Client: A serine near the end of a helix sits at the center of this site, with antibody loops gathered around it. The target is an ATPase from Alcaligenaceae, possibly just one domain of it.

Target: MSVYIENVSALFILGHAGTGKTFLTNHFVASQRKSGHSWCVLDKDVVSEVWSGALLSAHGHDPNDRDSPFFKEAIRDLGYQGTLRIGRDQLELGTNVVFPAPWSRELASGALFSAAALNLPEHTRLGHVWLDLPIDVRKARIISRGDPRDQWKLDHWDDYVRGLKRPAAVSDGRVPVLDASLPIDEQITFLNNLAQGAS

Starting antibody Fv: VH: EVQLQQSGAELVKPGASVKLSCKASGYTFTYYSMHWVKQRPGQGLEWIGLINPESGSTYYNEKFKTRATLTVDKSSSTAYMQLSSLTSEDSAVYYCARLVILKARVYFGVWGTGTTVTVSS VL: QIVLTQSPALMAASPGEKVTITCSVSSSVSSSGLHWYQQKSETSPKPWIYGASNLVSGVPIRFSGSGSGTSYSLTISSLEAEDAATYYCQQFNNLRTTFGGGTKLEIK

Folding the sequences together gives this model.
Amino acid sequence: MSVYIENVSALFILGHAGTGKTFLTNHFVASQRKSGHSWCVLDKDVVSEVWSGALLSAHGHDPNDRDSPFFKEAIRDLGYQGTLRIGRDQLELGTNVVFPAPWSRELASGALFSAAALNLPEHTRLGHVWLDLPIDVRKARIISRGDPRDQWKLDHWDDYVRGLKRPAAVSDGRVPVLDASLPIDEQITFLNNLAQGAS
Amino acid sequence: EVQLQQSGAELVKPGASVKLSCKASGYTFTYYSMHWVKQRPGQGLEWIGLINPESGSTYYNEKFKTRATLTVDKSSSTAYMQLSSLTSEDSAVYYCARLVILKARVYFGVWGTGTTVTVSS
Amino acid sequence: QIVLTQSPALMAASPGEKVTITCSVSSSVSSSGLHWYQQKSETSPKPWIYGASNLVSGVPIRFSGSGSGTSYSLTISSLEAEDAATYYCQQFNNLRTTFGGGTKLEIK
């Protein structure tokens, strides 16, 4: 007996730290459920939190490190790989998936636009949105959350900002932009329209 | 309305420990870090540290790092601070405080009622 | 560690006088992270001025704040009896924060 549904969706909610990806994701999923649509939230940070700190500690690194070359080269991809693995199983079972995270490597390579490159089921409908927010508002949101994993960014804010890049796929229009300062209902309306279409 | 209700006054002996509570209401507890601030009688404000209620992760002022322990109970929206190895220097009012964001500025917009700790032999 | 030094530590002034309280910061900070609190006896501190110059809602317009870099001030244009309190500056540069030592303002 097959449990697959041909028209399953994977929605990528993208943006830099402090843009409110988690907040928006939770409200979108709640809104979709009220409309009779079920989505599984696969937050890379939630998936990887259990092991990221432990692996860092085992190698003599700060368990809160999320910005060093060691973390980026040795650990970060494991979180994304685990997240995609779970996503594949959910989509094969007919459940829509939302992926809130930066996905910077997969955006830059173009992999985020190919279900095959992500090892997701064939004919998965892919949607993408980039959350945009002024840098000073982002900093305030990061400070207010008060997560020690953001310590490097806050200690080296000017260096962090200088290293930020808007992905080419955002600049050339392949990924639509959502103003994360808009009222939440307007942001949800944008996402609902995106979830219905092939944008 | 956002409110932070703190536990009642504590009278403790030198060398003991105390655990203070701060119950939050009127907002989603896990979305904002909780901060703790010390004020000795007739003296200024001193930041102790913060806890992220979602992850349980903490960040301390180095002065307090070895003696203060911040925890949360998500189910009751309550933050705790345990202070160990108490001395007379720890006799103070202890506040919990939450940040607000207004026009991209971040400051302590909500303060708890304060808990007075008295350390005496 | 960033140190905030307030001056004076204690002052008294008469109703109607102009009062200025200063906050000196050991290294330059963004004015967006420089704040002031008012605390009256036996009460919690109240946010008063945020981002160096913006009044918190409900704060009387006789209060003002100014400054940048390493030098900030809180000014009361015409002192009233209810302004007797201790005033604290704060910097909030990242996850860490520090407070000034306070200025106790008394009415003559």

Consultant: That is target Ser144, numbering each chain sequentially. I will label antibody residues heavy or light; all others are the target's. Every structure and outcome here is computed, not measured.

Client: What does heavy Ala104→Tyr do?

Consultant: Predicted affinity falls. Alanine rests against Asp136 and Val137, and tyrosine reaches only the same residues. The ring probably adds bulk with nothing new to grip, so the starting design remains the incumbent.

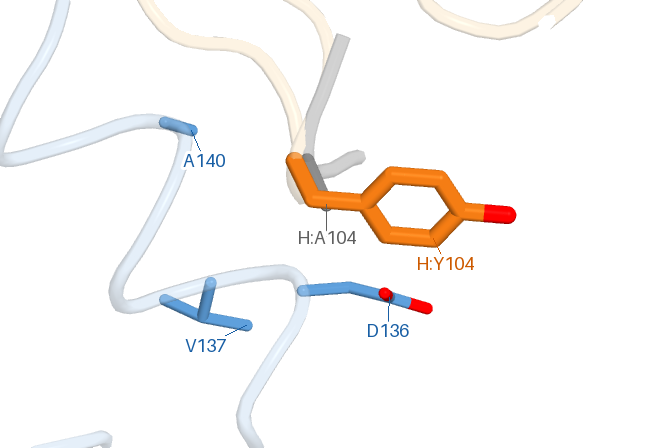
Heavy Ala104→Tyr beside Asp136 and Val137, with the old side chain gray, the new one orange and target residues blue. Throughout, dashed lines are the polar contacts of just the one model drawn; the text goes by what most predictions agree on, which may be fewer bonds.

Client: And heavy Ser57→Arg?

Consultant: It is predicted to stabilize the complex and becomes the incumbent. Serine only leans on Pro148. Arginine keeps that contact, lies against Arg149, forms a salt bridge with Glu49 and hydrogen-bonds to Asn64. Those gains apparently outweigh the nearby positive charges of Arg66 and Arg149.

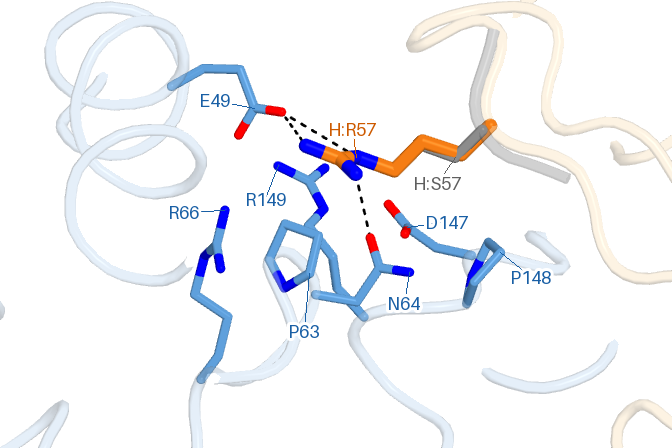
Heavy Ser57→Arg among Glu49, Asn64, Arg66, Pro148 and Arg149.

Client: What about heavy Tyr32→Ala?

Consultant: The prediction is essentially unchanged, so tyrosine stays. It only grazes Ser144 and Arg145, and alanine still brushes Ser144. Heavy Arg57 loses its bond to Asn64 and heavy Leu99 its contact with Ile143, at no evident cost.

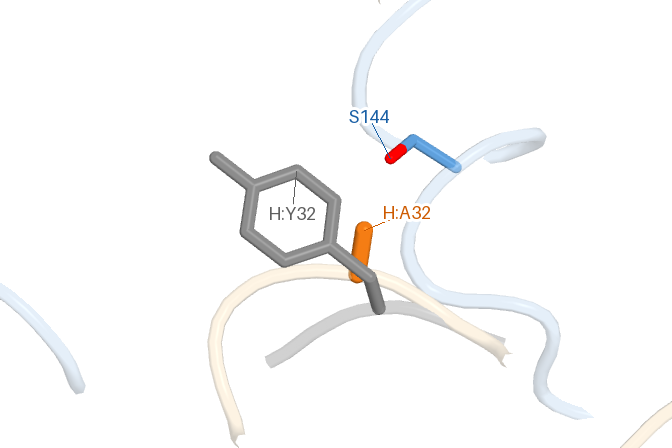
Heavy Tyr32→Ala near Ser144.

Client: How does heavy Ser33→Ile/Asn52→Ile/Leu99→Met fare?

Consultant: It comes out far behind in the prediction, with no reliable pose. In the incumbent, heavy Ser33 and Asn52 hydrogen-bond to the backbone of Ser144 and Arg145, respectively, while heavy Leu99 covers Ile143 and Ser144. Isoleucine side chains cannot form such bonds, a plausible cause, though this design cannot apportion blame.

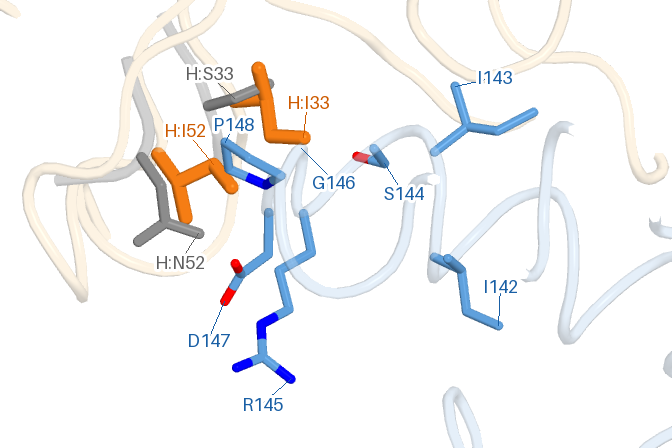
Heavy Ser33→Ile/Asn52→Ile laid onto the earlier pose, beside Ser144, Arg145 and Gly146.

Client: Take heavy Arg57→Tyr/Tyr59→Phe with light Asn94→Thr.

Consultant: Predicted affinity falls sharply, and the model finds no convincing placement. The mutations remove the charge that pairs with Glu49, alter the ring lying on Gln151, and replace the amide that bonds to Gln151 and Asp155. Lost polar contacts may be responsible, but none is tested separately here.

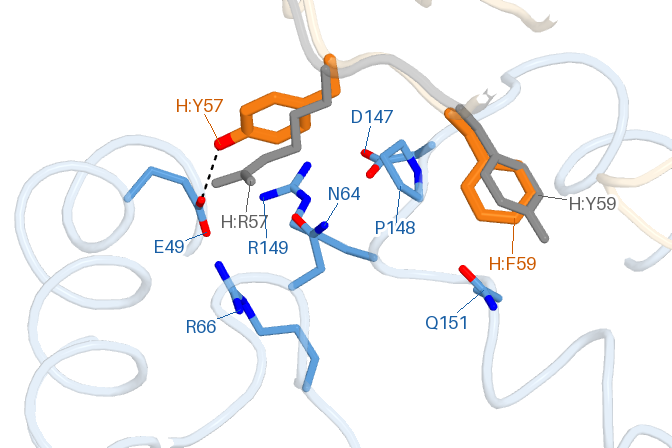
Heavy Arg57→Tyr/Tyr59→Phe with Glu49, Asn64, Pro148 and Gln151.

Client: And heavy Ser33→Leu alone?

Consultant: It is expected to hurt badly, leaving no trustworthy pose. Serine holds the backbone of Ser144 through both its own backbone and its hydroxyl. Leucine lacks the hydroxyl and is probably too large for so close an approach. The earlier isoleucine design fits that reading.

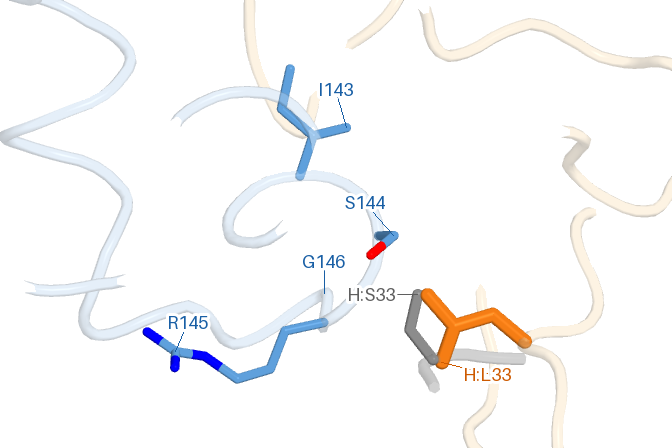
Heavy Ser33→Leu against Ile143, Ser144, Arg145 and Gly146.

Client: What happens with heavy Tyr31→His/Tyr32→Phe/Tyr59→Thr?

Consultant: Predicted affinity holds level, and the incumbent stands. Histidine keeps tyrosine's contact with Phe23 but not its bond to Asn26. Phenylalanine still skims Ser144, while threonine leaves Gln151 and just reaches Pro148. Light Arg96 also loses its salt bridge to Asp155. The contacts do not explain why these losses are tolerated.

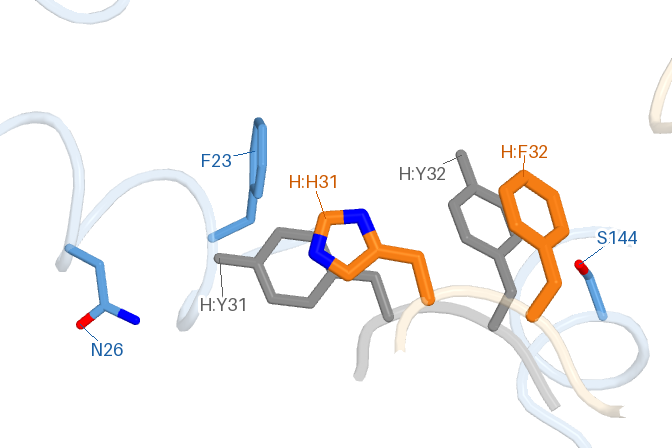
Heavy Tyr31→His/Tyr32→Phe near Phe23, Asn26 and Ser144.

Client: How about heavy Leu99→Thr?

Consultant: This comes out ahead in the prediction and is carried forward. Leucine offers Ile143 and Ser144 only a nonpolar surface, whereas threonine hydrogen-bonds to the side chain and backbone of Ser144. Heavy Val106 also settles against that serine, though light Asn94 loses its bond to Gln151. Giving an enclosed hydroxyl a polar partner likely explains the gain.

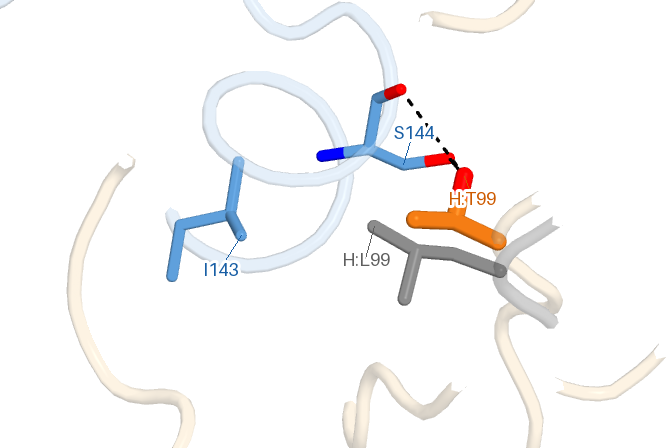
Heavy Leu99→Thr beside Ile143 and Ser144.

Client: What does light Asn94→Arg bring?

Consultant: No appreciable predicted change, so asparagine stays. Arginine turns the hydrogen bond to Asp155 into a salt bridge but gives up Leu154. Heavy Tyr59 gains a bond to Gln151, and light Leu95 reaches Asp147 and Pro148. Gains and losses may simply cancel.

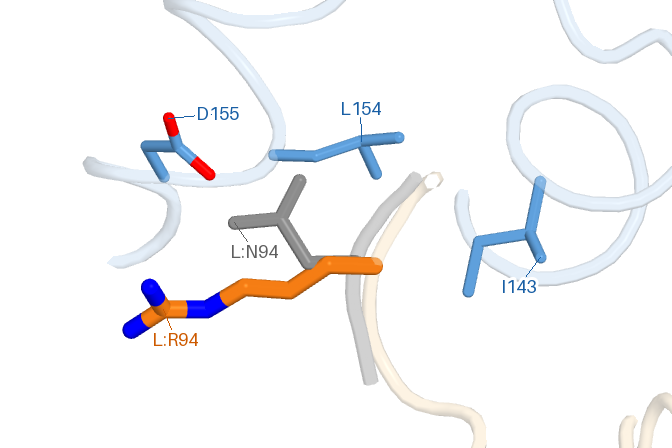
Light Asn94→Arg near Leu154 and Asp155.

Client: And heavy Val106→Pro?

Consultant: It ties with the incumbent in the prediction and is not adopted. Proline keeps valine's contacts with Ala140 and Ile143 but not Ser144, and heavy Thr99 loses its bond to the Ser144 backbone. Either compact, nonpolar residue seems to suit this helix face.

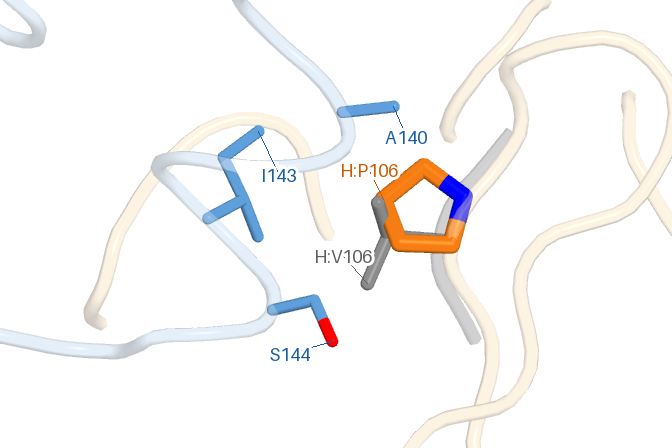
Heavy Val106→Pro against Ala140, Ile143 and Ser144.

Client: What of light Arg96→Ile?

Consultant: That is predicted to destabilize the complex. Arginine pairs with Asp155, while isoleucine makes no lasting target contact. Losing the charge is a likely cause, although an earlier design lost this bridge without penalty, so arginine may contribute in other ways.

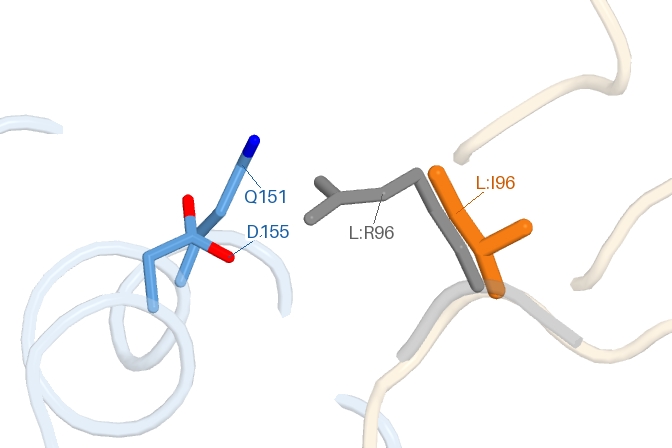
Light Arg96→Ile near Gln151 and Asp155.

Client: Consider heavy Leu50→Phe/Tyr59→His/Ala104→Gly.

Consultant: Predicted affinity drops steeply. Phenylalanine sits on Gly146 as leucine does, histidine hydrogen-bonds to Gln151 where tyrosine rests on it, and glycine surrenders alanine's packing on Asp136 and Val137. New bonds from heavy Asn52 to the Gly146 backbone and light Asn94 to Gln151 do not rescue it. Crowding at Gly146 or a looser loop could be responsible, but the contacts leave it unsettled.

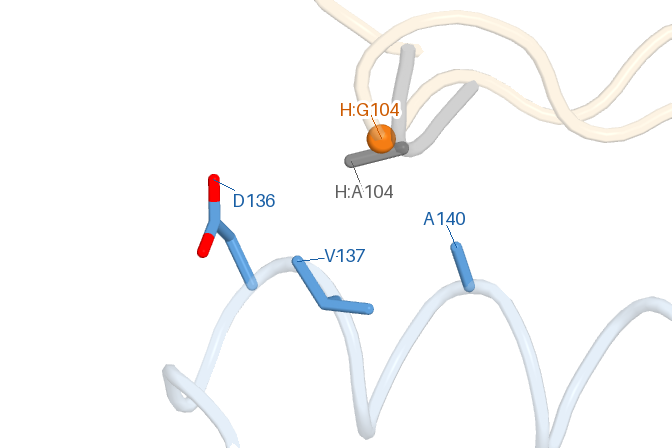
Heavy Ala104→Gly beside Asp136, Val137 and Ala140.

Client: Does heavy Thr58→Ala matter?

Consultant: It is expected neither to help nor to hurt, and threonine remains. Both residues merely brush Pro148, suggesting a peripheral position.

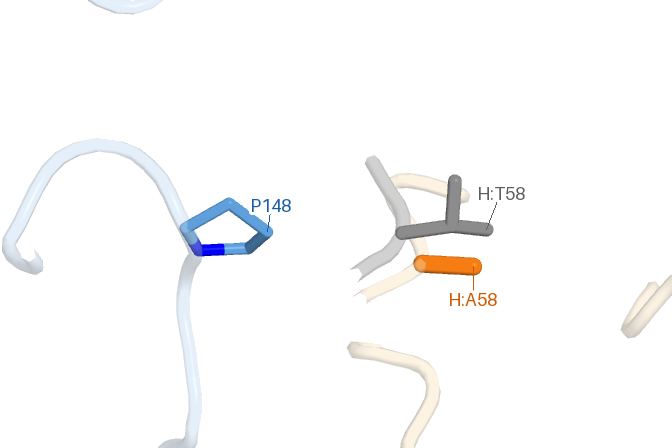
Heavy Thr58→Ala near Pro148.

Client: What about heavy Tyr32→Trp/Val106→Pro with light Phe92→Leu?

Consultant: Predicted affinity rises, making this the incumbent. Tryptophan presses on Ser144, which tyrosine only grazes. Proline retains Ala140 and Ile143, and leucine takes over phenylalanine's contact with Ile143. Light Leu95 gains Asp147, while heavy Thr99 keeps only its bond to the Ser144 side chain. Proline alone is neutral, so the benefit presumably comes from the other mutations or the combination.

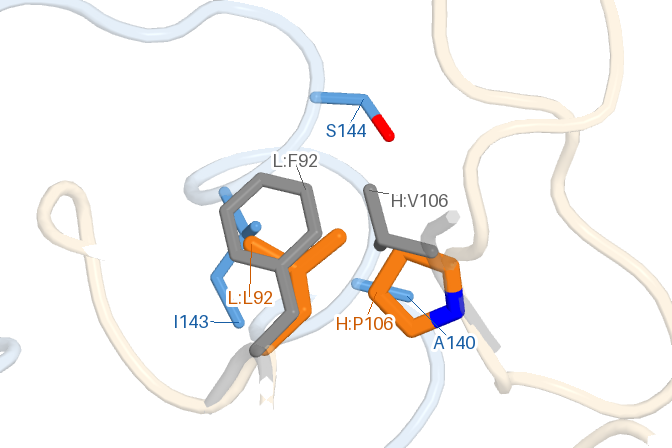
Heavy Val106→Pro and light Phe92→Leu around Ala140, Ile143 and Ser144.

Client: And heavy Arg57→Ser/Thr58→Ala/Ala104→Gly?

Consultant: It falls behind in the prediction. Serine retains only Pro148, giving up Glu49, Asn64 and Arg149. Alanine still grazes Pro148, glycine slackens contact with Asp136 and Val137, and heavy Ser33 slips off Gly146. The earlier single mutations point toward the lost arginine rather than position 58, though glycine may contribute.

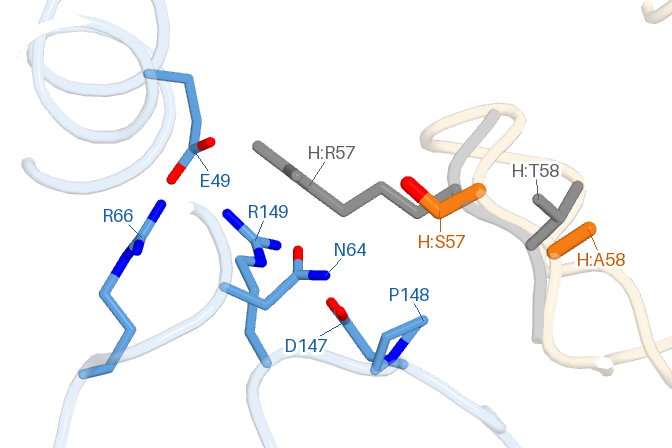
Heavy Arg57→Ser/Thr58→Ala near Glu49, Asn64, Pro148 and Arg149.

Client: Which design is best overall?

Consultant: The one with heavy Tyr32→Trp/Ser57→Arg/Leu99→Thr/Val106→Pro and light Phe92→Leu. It is predicted to bind far better than the start, with a confidently modelled interface.

Final design: VH: EVQLQQSGAELVKPGASVKLSCKASGYTFTYWSMHWVKQRPGQGLEWIGLINPESGRTYYNEKFKTRATLTVDKSSSTAYMQLSSLTSEDSAVYYCARTVILKARPYFGVWGTGTTVTVSS VL: QIVLTQSPALMAASPGEKVTITCSVSSSVSSSGLHWYQQKSETSPKPWIYGASNLVSGVPIRFSGSGSGTSYSLTISSLEAEDAATYYCQQLNNLRTTFGGGTKLEIK

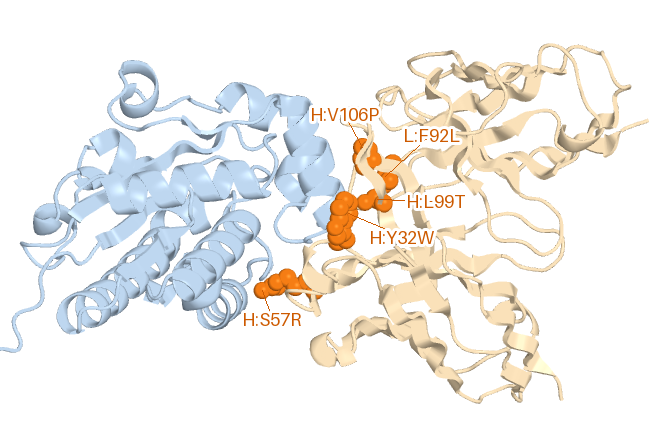
The whole final complex, with the target pale blue, the antibody pale orange and side chains that differ from the start as orange spheres.

Client: So what does this target want from a binder?

Consultant: The predictions favor small polar partners for Ser144, namely heavy Ser33 and Thr99, with heavy Asn52 bonding to the neighboring Arg145 backbone. They also favor heavy Arg57, which reaches Glu49 and Asn64.

Nonpolar side chains cover the surrounding surface: heavy Ile101, Ala104 and Pro106 and light Leu92 along the helix, and heavy Leu50 and light Leu95 over Gly146. Heavy Trp32 rests on Ser144, though its separate benefit is unproven. Asp155 accepts asparagine or arginine at light 94. Light Arg96 is worth keeping, even though its salt bridge is absent from the final model.

The predictions argue against bulky nonpolar residues at heavy 33, tyrosine at heavy 104 and isoleucine at light 96. Glycine at heavy 104 is also suspect, though it appears only alongside other mutations.